# Substitutions in a minibinder against mouse beta-microseminoprotein

The target is mouse beta-microseminoprotein, a small, disulfide-rich secreted protein.

Target sequence: VCSIENREIFPNQMSDDCMDADGNKHFLNTPWKKNCTWCSCDKTSITCCTNATRPLSYDKDNCDVQFHPENCTYSVVDRKNPGKTCRVDSWTM

The binder is a helical miniprotein of 84 residues.

Starting sequence: SRREKVYEAAKEVIKEVREEAKKNGKEFIVDMMEKDLKLFKENEGISEKELLKEMIQNLSVLAKNENLREVAEKAIKKLEKLLQ

The site on the target consists mostly of strands. It runs from a patch formed by Pro31, Trp38, Cys39, Ser40, Thr47 and Cys49 to the N-terminal Val1, Cys2 and Ile4 and the C-terminal Trp91, Thr92 and Met93. The binder meets it with helices 2 and 3 and the loop between them.

Every structure here, and every gain, loss or tie, is a computational estimate rather than a measurement. Each trial modifies the best design so far, called the template, and is compared with it.

## Trial 1: N43M

Binder Asn43, in the loop after helix 2, only grazes target Trp91. With N43M, the predicted affinity stays about where it was.

Met43 rests against that tryptophan, and binder Val61 reaches target Ile4, but the added nonpolar contact brings no clear benefit. The template keeps Asn43.

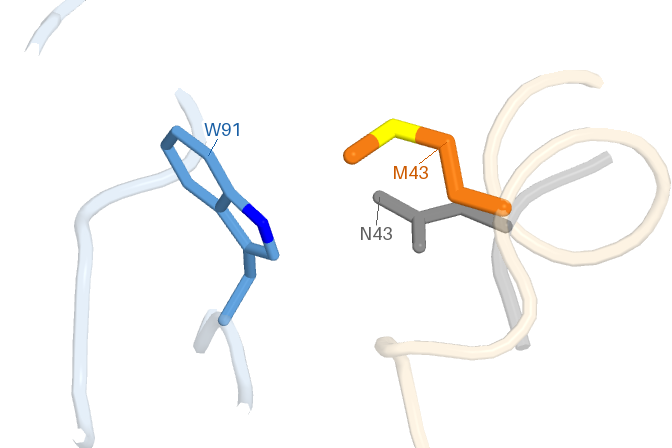
N43M beside target Trp91, with the old side chain in gray, the new one in orange and the target in blue. Here and below, any dashes link polar atoms that lie close in one sampled model; the text counts only contacts that most of the models share.

## Trial 2: G45N

Binder Gly45, in the same loop, makes a backbone-to-backbone hydrogen bond with target Trp91. Taken on its own, G45N is predicted to favor binding, and it enters the template.

That bond disappears, and Asn45 finds no stable partner. Elsewhere, binder Lys35 bonds to target Asn51 and binder Val61 meets target Ile4, while binder Ile29 leaves target Cys2. Replacing a flexible glycine may reshape the loop and shift the docking, but local contacts do not explain the gain.

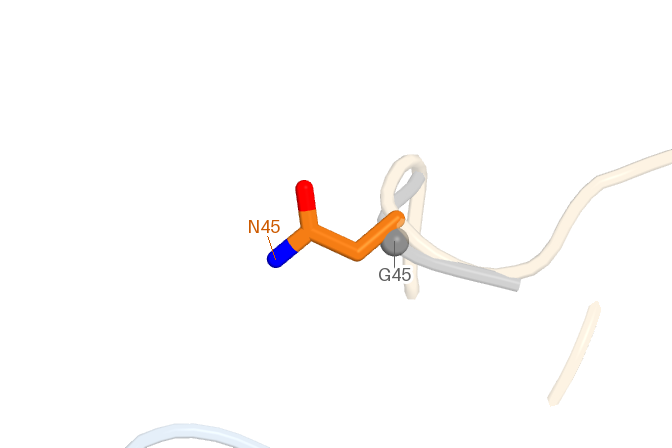
G45N, with the old binder overlaid on the new pose and no target residue near enough to draw.

## Trial 3: K26L/V61A

Binder Lys26, on helix 2, hydrogen-bonds to target Ser40 and forms a salt bridge with target Asp42. Val61, on helix 3, touches target Cys2 and Ile4. The computed affinity with K26L/V61A roughly equals that of the template, so the pair is set aside.

Leu26 lies against target Thr47, and the smaller Ala61 retains only target Cys2. The salt bridge seems dispensable, although opposing effects of the two substitutions could cancel.

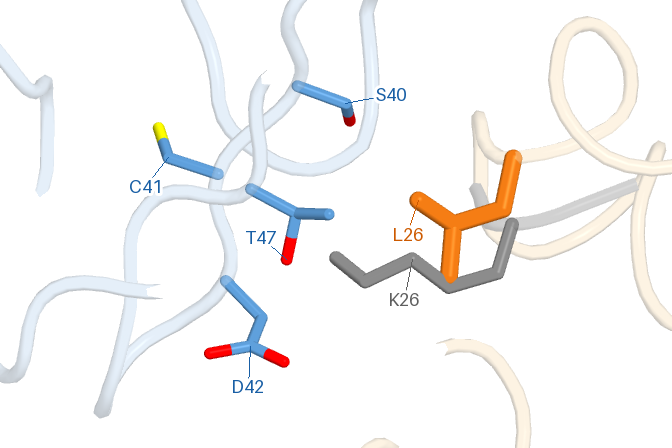
K26L with target Ser40, Cys41, Asp42 and Thr47.

## Trial 4: D31K

Binder Asp31, on helix 2, has no lasting contact with the target. The predicted verdict on D31K is neutral for binding, and Asp31 stays.

Lys31 merely brushes target Asn51. The position is probably too peripheral for a charge reversal to matter.

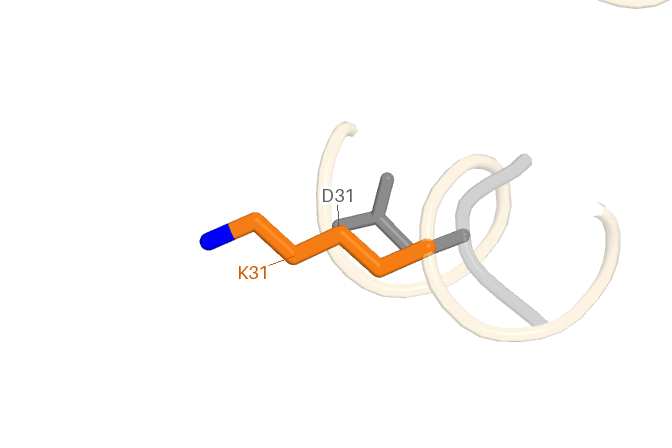
D31K, with no target residue close enough to show.

## Trial 5: N67K

Binder Asn67 sits on helix 4 without a steady target partner. With N67K, the modelled affinity is essentially unchanged, and the template stands.

Lys67 also makes no steady contact, which likely explains why the added charge has so little effect.

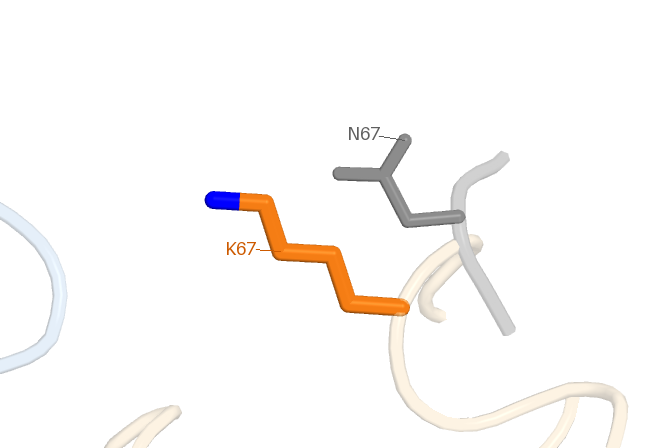
N67K, with no target residue within drawing range.

## Trial 6: L39Y

Binder Leu39, on helix 2, leans on target Met93. By itself, L39Y appears binding-neutral in the prediction and is not kept.

Tyr39 holds the same methionine contact. There seems to be room for its ring, but no reward for it.

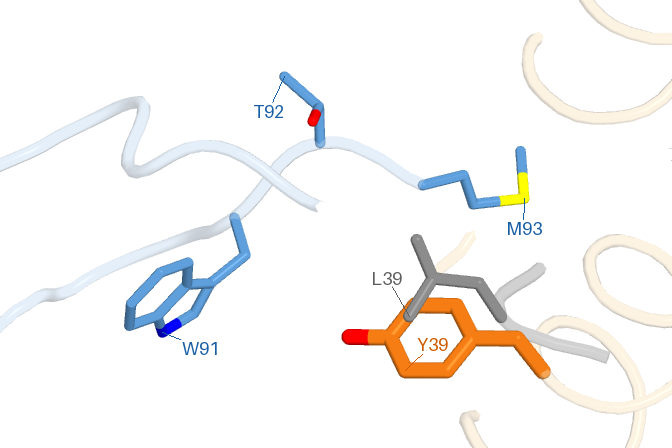
L39Y with target Trp91, Thr92 and Met93.

## Trial 7: M32N

Binder Met32, on helix 2, contacts target Cys2, Cys49 and Asn51. The affinity predicted for M32N about matches that of the template, which retains Met32.

Asn32 still touches target Cys2 and hydrogen-bonds to the backbone of target Val1, while binder Phe28 and Ile29 gain packing. These additions may offset the loss of the longer nonpolar side chain.

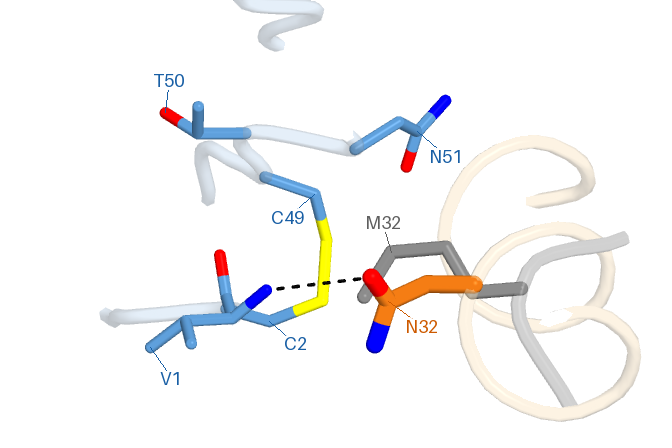
M32N with target Val1, Cys2, Cys49, Thr50 and Asn51.

## Trial 8: F28Y

Binder Phe28, on helix 2, nestles against target Pro31, Trp38, Cys39, Ser40 and Cys49. The computed verdict on F28Y is neutral, so Phe28 remains.

Tyr28 preserves that packing and adds hydrogen bonds to target Ser40 and the backbone of target Thr47. The ring probably does the work, with the new bonds perhaps only repaying the cost of removing water from the hydroxyl.

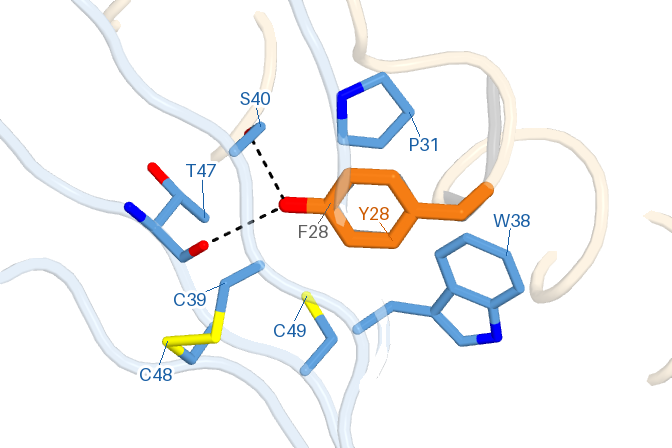
F28Y with target Pro31, Trp38, Cys39, Ser40, Thr47, Cys48 and Cys49.

## Trial 9: K26L/D36L

On helix 2, binder Lys26 engages target Ser40 and Asp42, while binder Asp36 lies against target Met93. With K26L/D36L, the predicted affinity rises, and both substitutions join the template.

Leu26 trades the polar bonds for packing against target Thr47, and Leu36 gives target Met93 a nonpolar neighbor. Binder Leu39 and Asn43 engage target Trp91, and binder Lys35 switches to the backbone of target Asn71. Leucine plausibly suits methionine better than a carboxylate does. The tie for K26L/V61A points toward position 36, but neither substitution is tested alone.

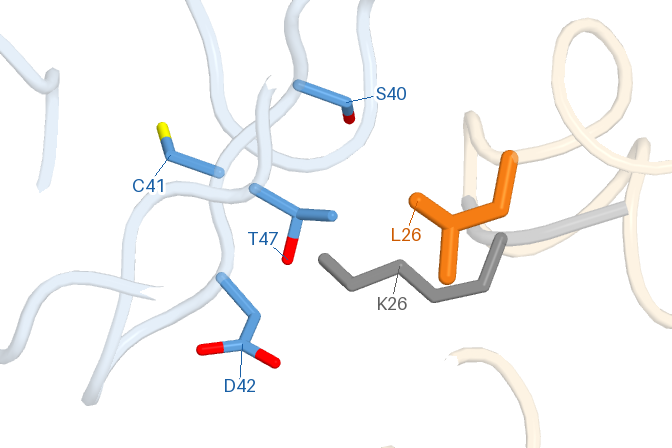
K26L near target Ser40, Cys41, Asp42 and Thr47.

## Trial 10: L36W/N45K

Binder Leu36 touches target Met93, and in this template binder Asn45 hydrogen-bonds to the backbone of target Val88 and Asp89. As a pair, L36W/N45K is predicted to disfavor binding strongly and is discarded.

Trp36 spreads over target Trp91, Thr92 and Met93, while binder Leu39 loses its packing, and Asn43 its hydrogen bond, with target Trp91. Lys45 gives up the backbone bonds and sits near the positive target Arg87. Crowding, charge repulsion or both could be responsible.

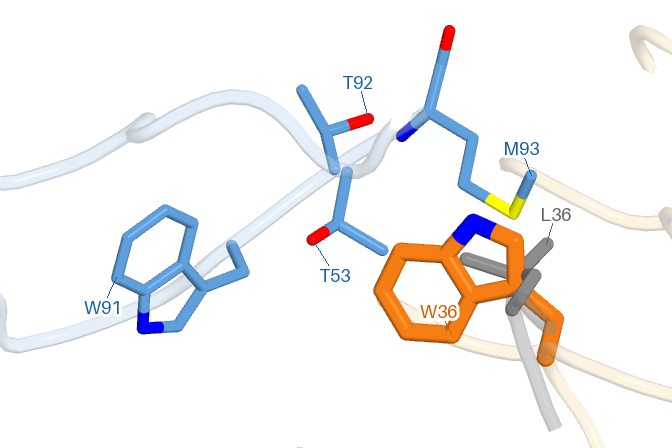
L36W with target Thr53, Trp91, Thr92 and Met93.

## Trial 11: E54F

Binder Glu54, on helix 3, rests against target Met93. The predicted affinity with E54F slightly exceeds that of the template, and the substitution is carried forward.

Phe54 only skims target Thr53 and Met93. Binder Met32 regains target Asn51, and binder Asn45 exchanges its bond to target Asp89 for one to target Arg87. Removing a charge beside the methionine may help, though the ring's faint contacts explain little.

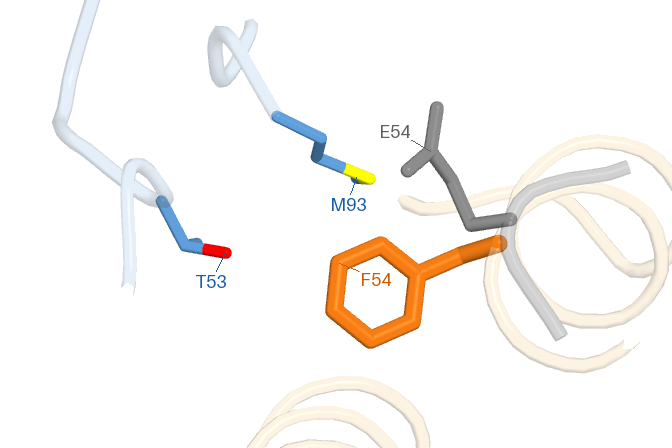
E54F with target Thr53 and Met93.

## Trial 12: L36S/K64V

Binder Leu36 contacts target Met93, and Lys64, on helix 3, contacts target Ile4. The modelled verdict on L36S/K64V is destabilizing for binding, so the template is unchanged.

Both smaller residues keep their partners, but binder Met32, Lys35 and Asn43 lose contacts. A polar serine may cover the methionine less well than leucine, although shortening residue 64 could also contribute.

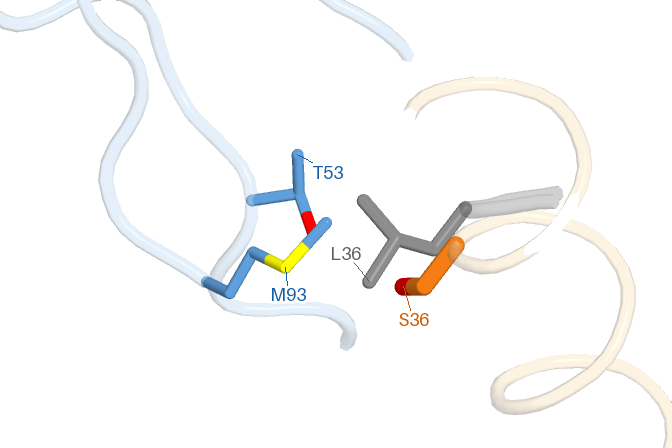
L36S with target Thr53 and Met93.

## Trial 13: L26K/M32I

Binder Leu26 touches target Thr47, and binder Met32 touches target Cys49 and Asn51. With L26K/M32I, the predicted affinity falls sharply, and neither substitution is kept.

Lys26 restores the bonds to target Ser40 and Asp42, and Ile32 keeps the methionine's partners. Farther away, binder Asn43 loses its packing with target Trp91, and binder Asn45 its bond to target Arg87. A beta-branched isoleucine might shift how the helix sits, or lysine might be costly to bury. The pair cannot separate these possibilities.

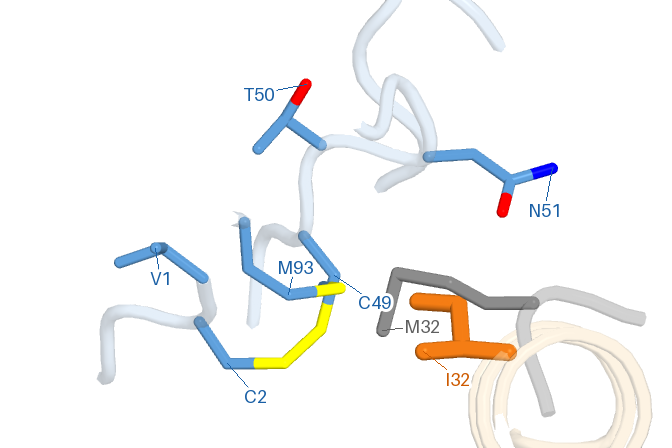
M32I with target Val1, Cys2, Cys49, Thr50, Asn51 and Met93.

## Trial 14: E50F

Binder Glu50, on helix 3, lies against target Met93. Taken on its own, E50F is computed to disfavor binding strongly, so Glu50 stays.

Phe50 covers target Trp91, Thr92 and Met93, but binder Leu36 and Leu39 lose their hold on that segment. The ring seems to compete with helix 2 for the target's C-terminus, displacing more useful packing than it supplies.

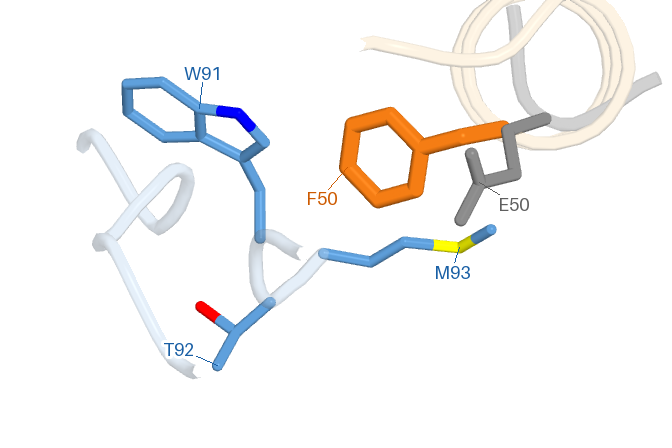
E50F with target Trp91, Thr92 and Met93.

## Trial 15: F28N

Binder Phe28 still occupies the patch around target Pro31, Trp38 and Cys49. The affinity expected from F28N trails that of the template by a wide margin, and the variant is dropped.

The complex can no longer be modelled reliably, so no new contacts can be assigned. Given that tyrosine is tolerated, the aromatic ring likely anchors the binder in a way a small amide cannot.

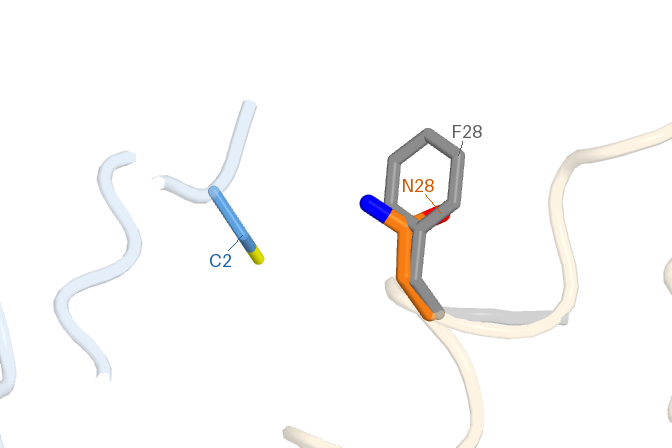
F28N with target Cys2, the old binder overlaid on the new pose.

## Trial 16: F28M/M32F

Binder Phe28 and Met32, a helical turn apart, both touch target Cys49, with Met32 also reaching target Asn51. The predicted verdict on F28M/M32F, which swaps their side chains, is strongly destabilizing for binding. The template stands.

Again, no trustworthy docking emerges. A ring at position 32 apparently cannot replace one at 28, though either substitution could be harmful.

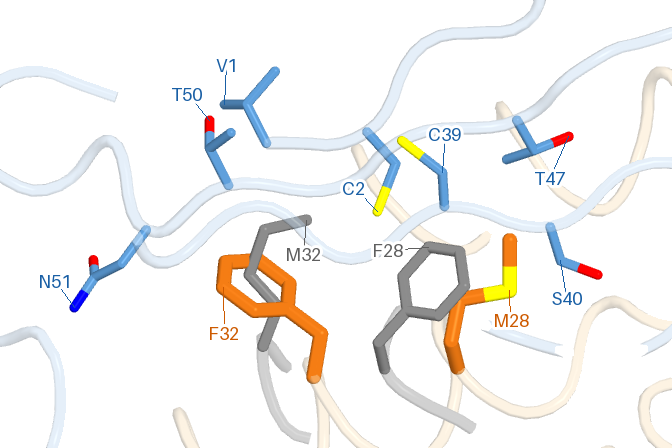
F28M/M32F with target Val1, Cys2, Cys39, Ser40, Thr47, Thr50 and Asn51.

## Trial 17: L39W

Binder Leu39 now rests against target Trp91. With L39W, the computed affinity drops steeply, and Leu39 is retained.

Trp39 keeps that contact, but binder Asn43 loses it, and binder Asn45 loses its bond to target Arg87. Tyrosine is tolerated here in an earlier template, so the larger indole, the changed surroundings or both may unsettle the loop.

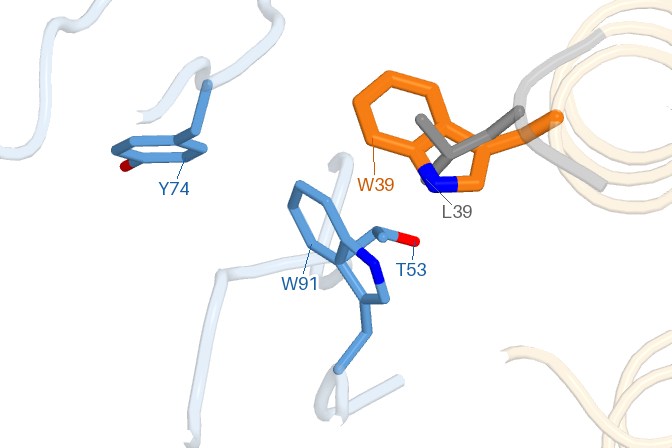
L39W with target Thr53, Tyr74 and Trp91.

## The final design

The best design is the template from trial 11, carrying K26L/D36L/G45N/E54F. It is predicted to bind far better than the starting design, with a confidently modelled interface.

Final sequence: SRREKVYEAAKEVIKEVREEAKKNGLEFIVDMMEKLLKLFKENENISEKELLKFMIQNLSVLAKNENLREVAEKAIKKLEKLLQ

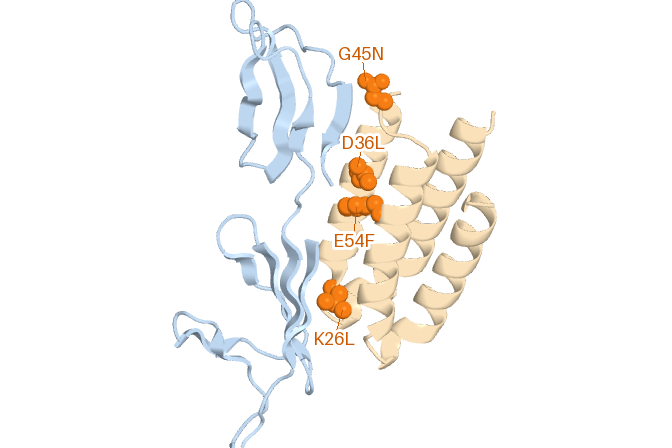
The final complex, with the target in pale blue, the binder in pale orange and side chains that differ from the start as orange spheres.

## What this target wants from a binder

The predictions favor an aromatic anchor at binder position 28, phenylalanine or tyrosine, against target Pro31, Trp38, Cys39, Ser40 and Cys49. Beside it, binder Leu26 meets target Thr47, and a salt bridge to target Asp42 appears unnecessary. Binder position 32 accepts methionine or, in an earlier template, asparagine. Binder Val61 and Lys64 cover the target's N-terminal strand.

Around target Trp91 and Met93, the predictions favor medium-sized nonpolar side chains, as supplied by binder Leu36, Leu39 and the unvaried Ile46, with a slight gain from Phe54. Asparagine is preferred to glycine at binder position 45, where it ends up bonding to target Arg87 and Val88.

The clearest binder substitutions to avoid are F28N, which removes the anchor, and L39W and E50F, which add bulk near the target's C-terminus. The pairs L36W/N45K, L36S/K64V, L26K/M32I and F28M/M32F are also disfavored, though their members are not tested separately. In these predictions, extra contacts alone do not make a better design, and each must be weighed against the packing it displaces.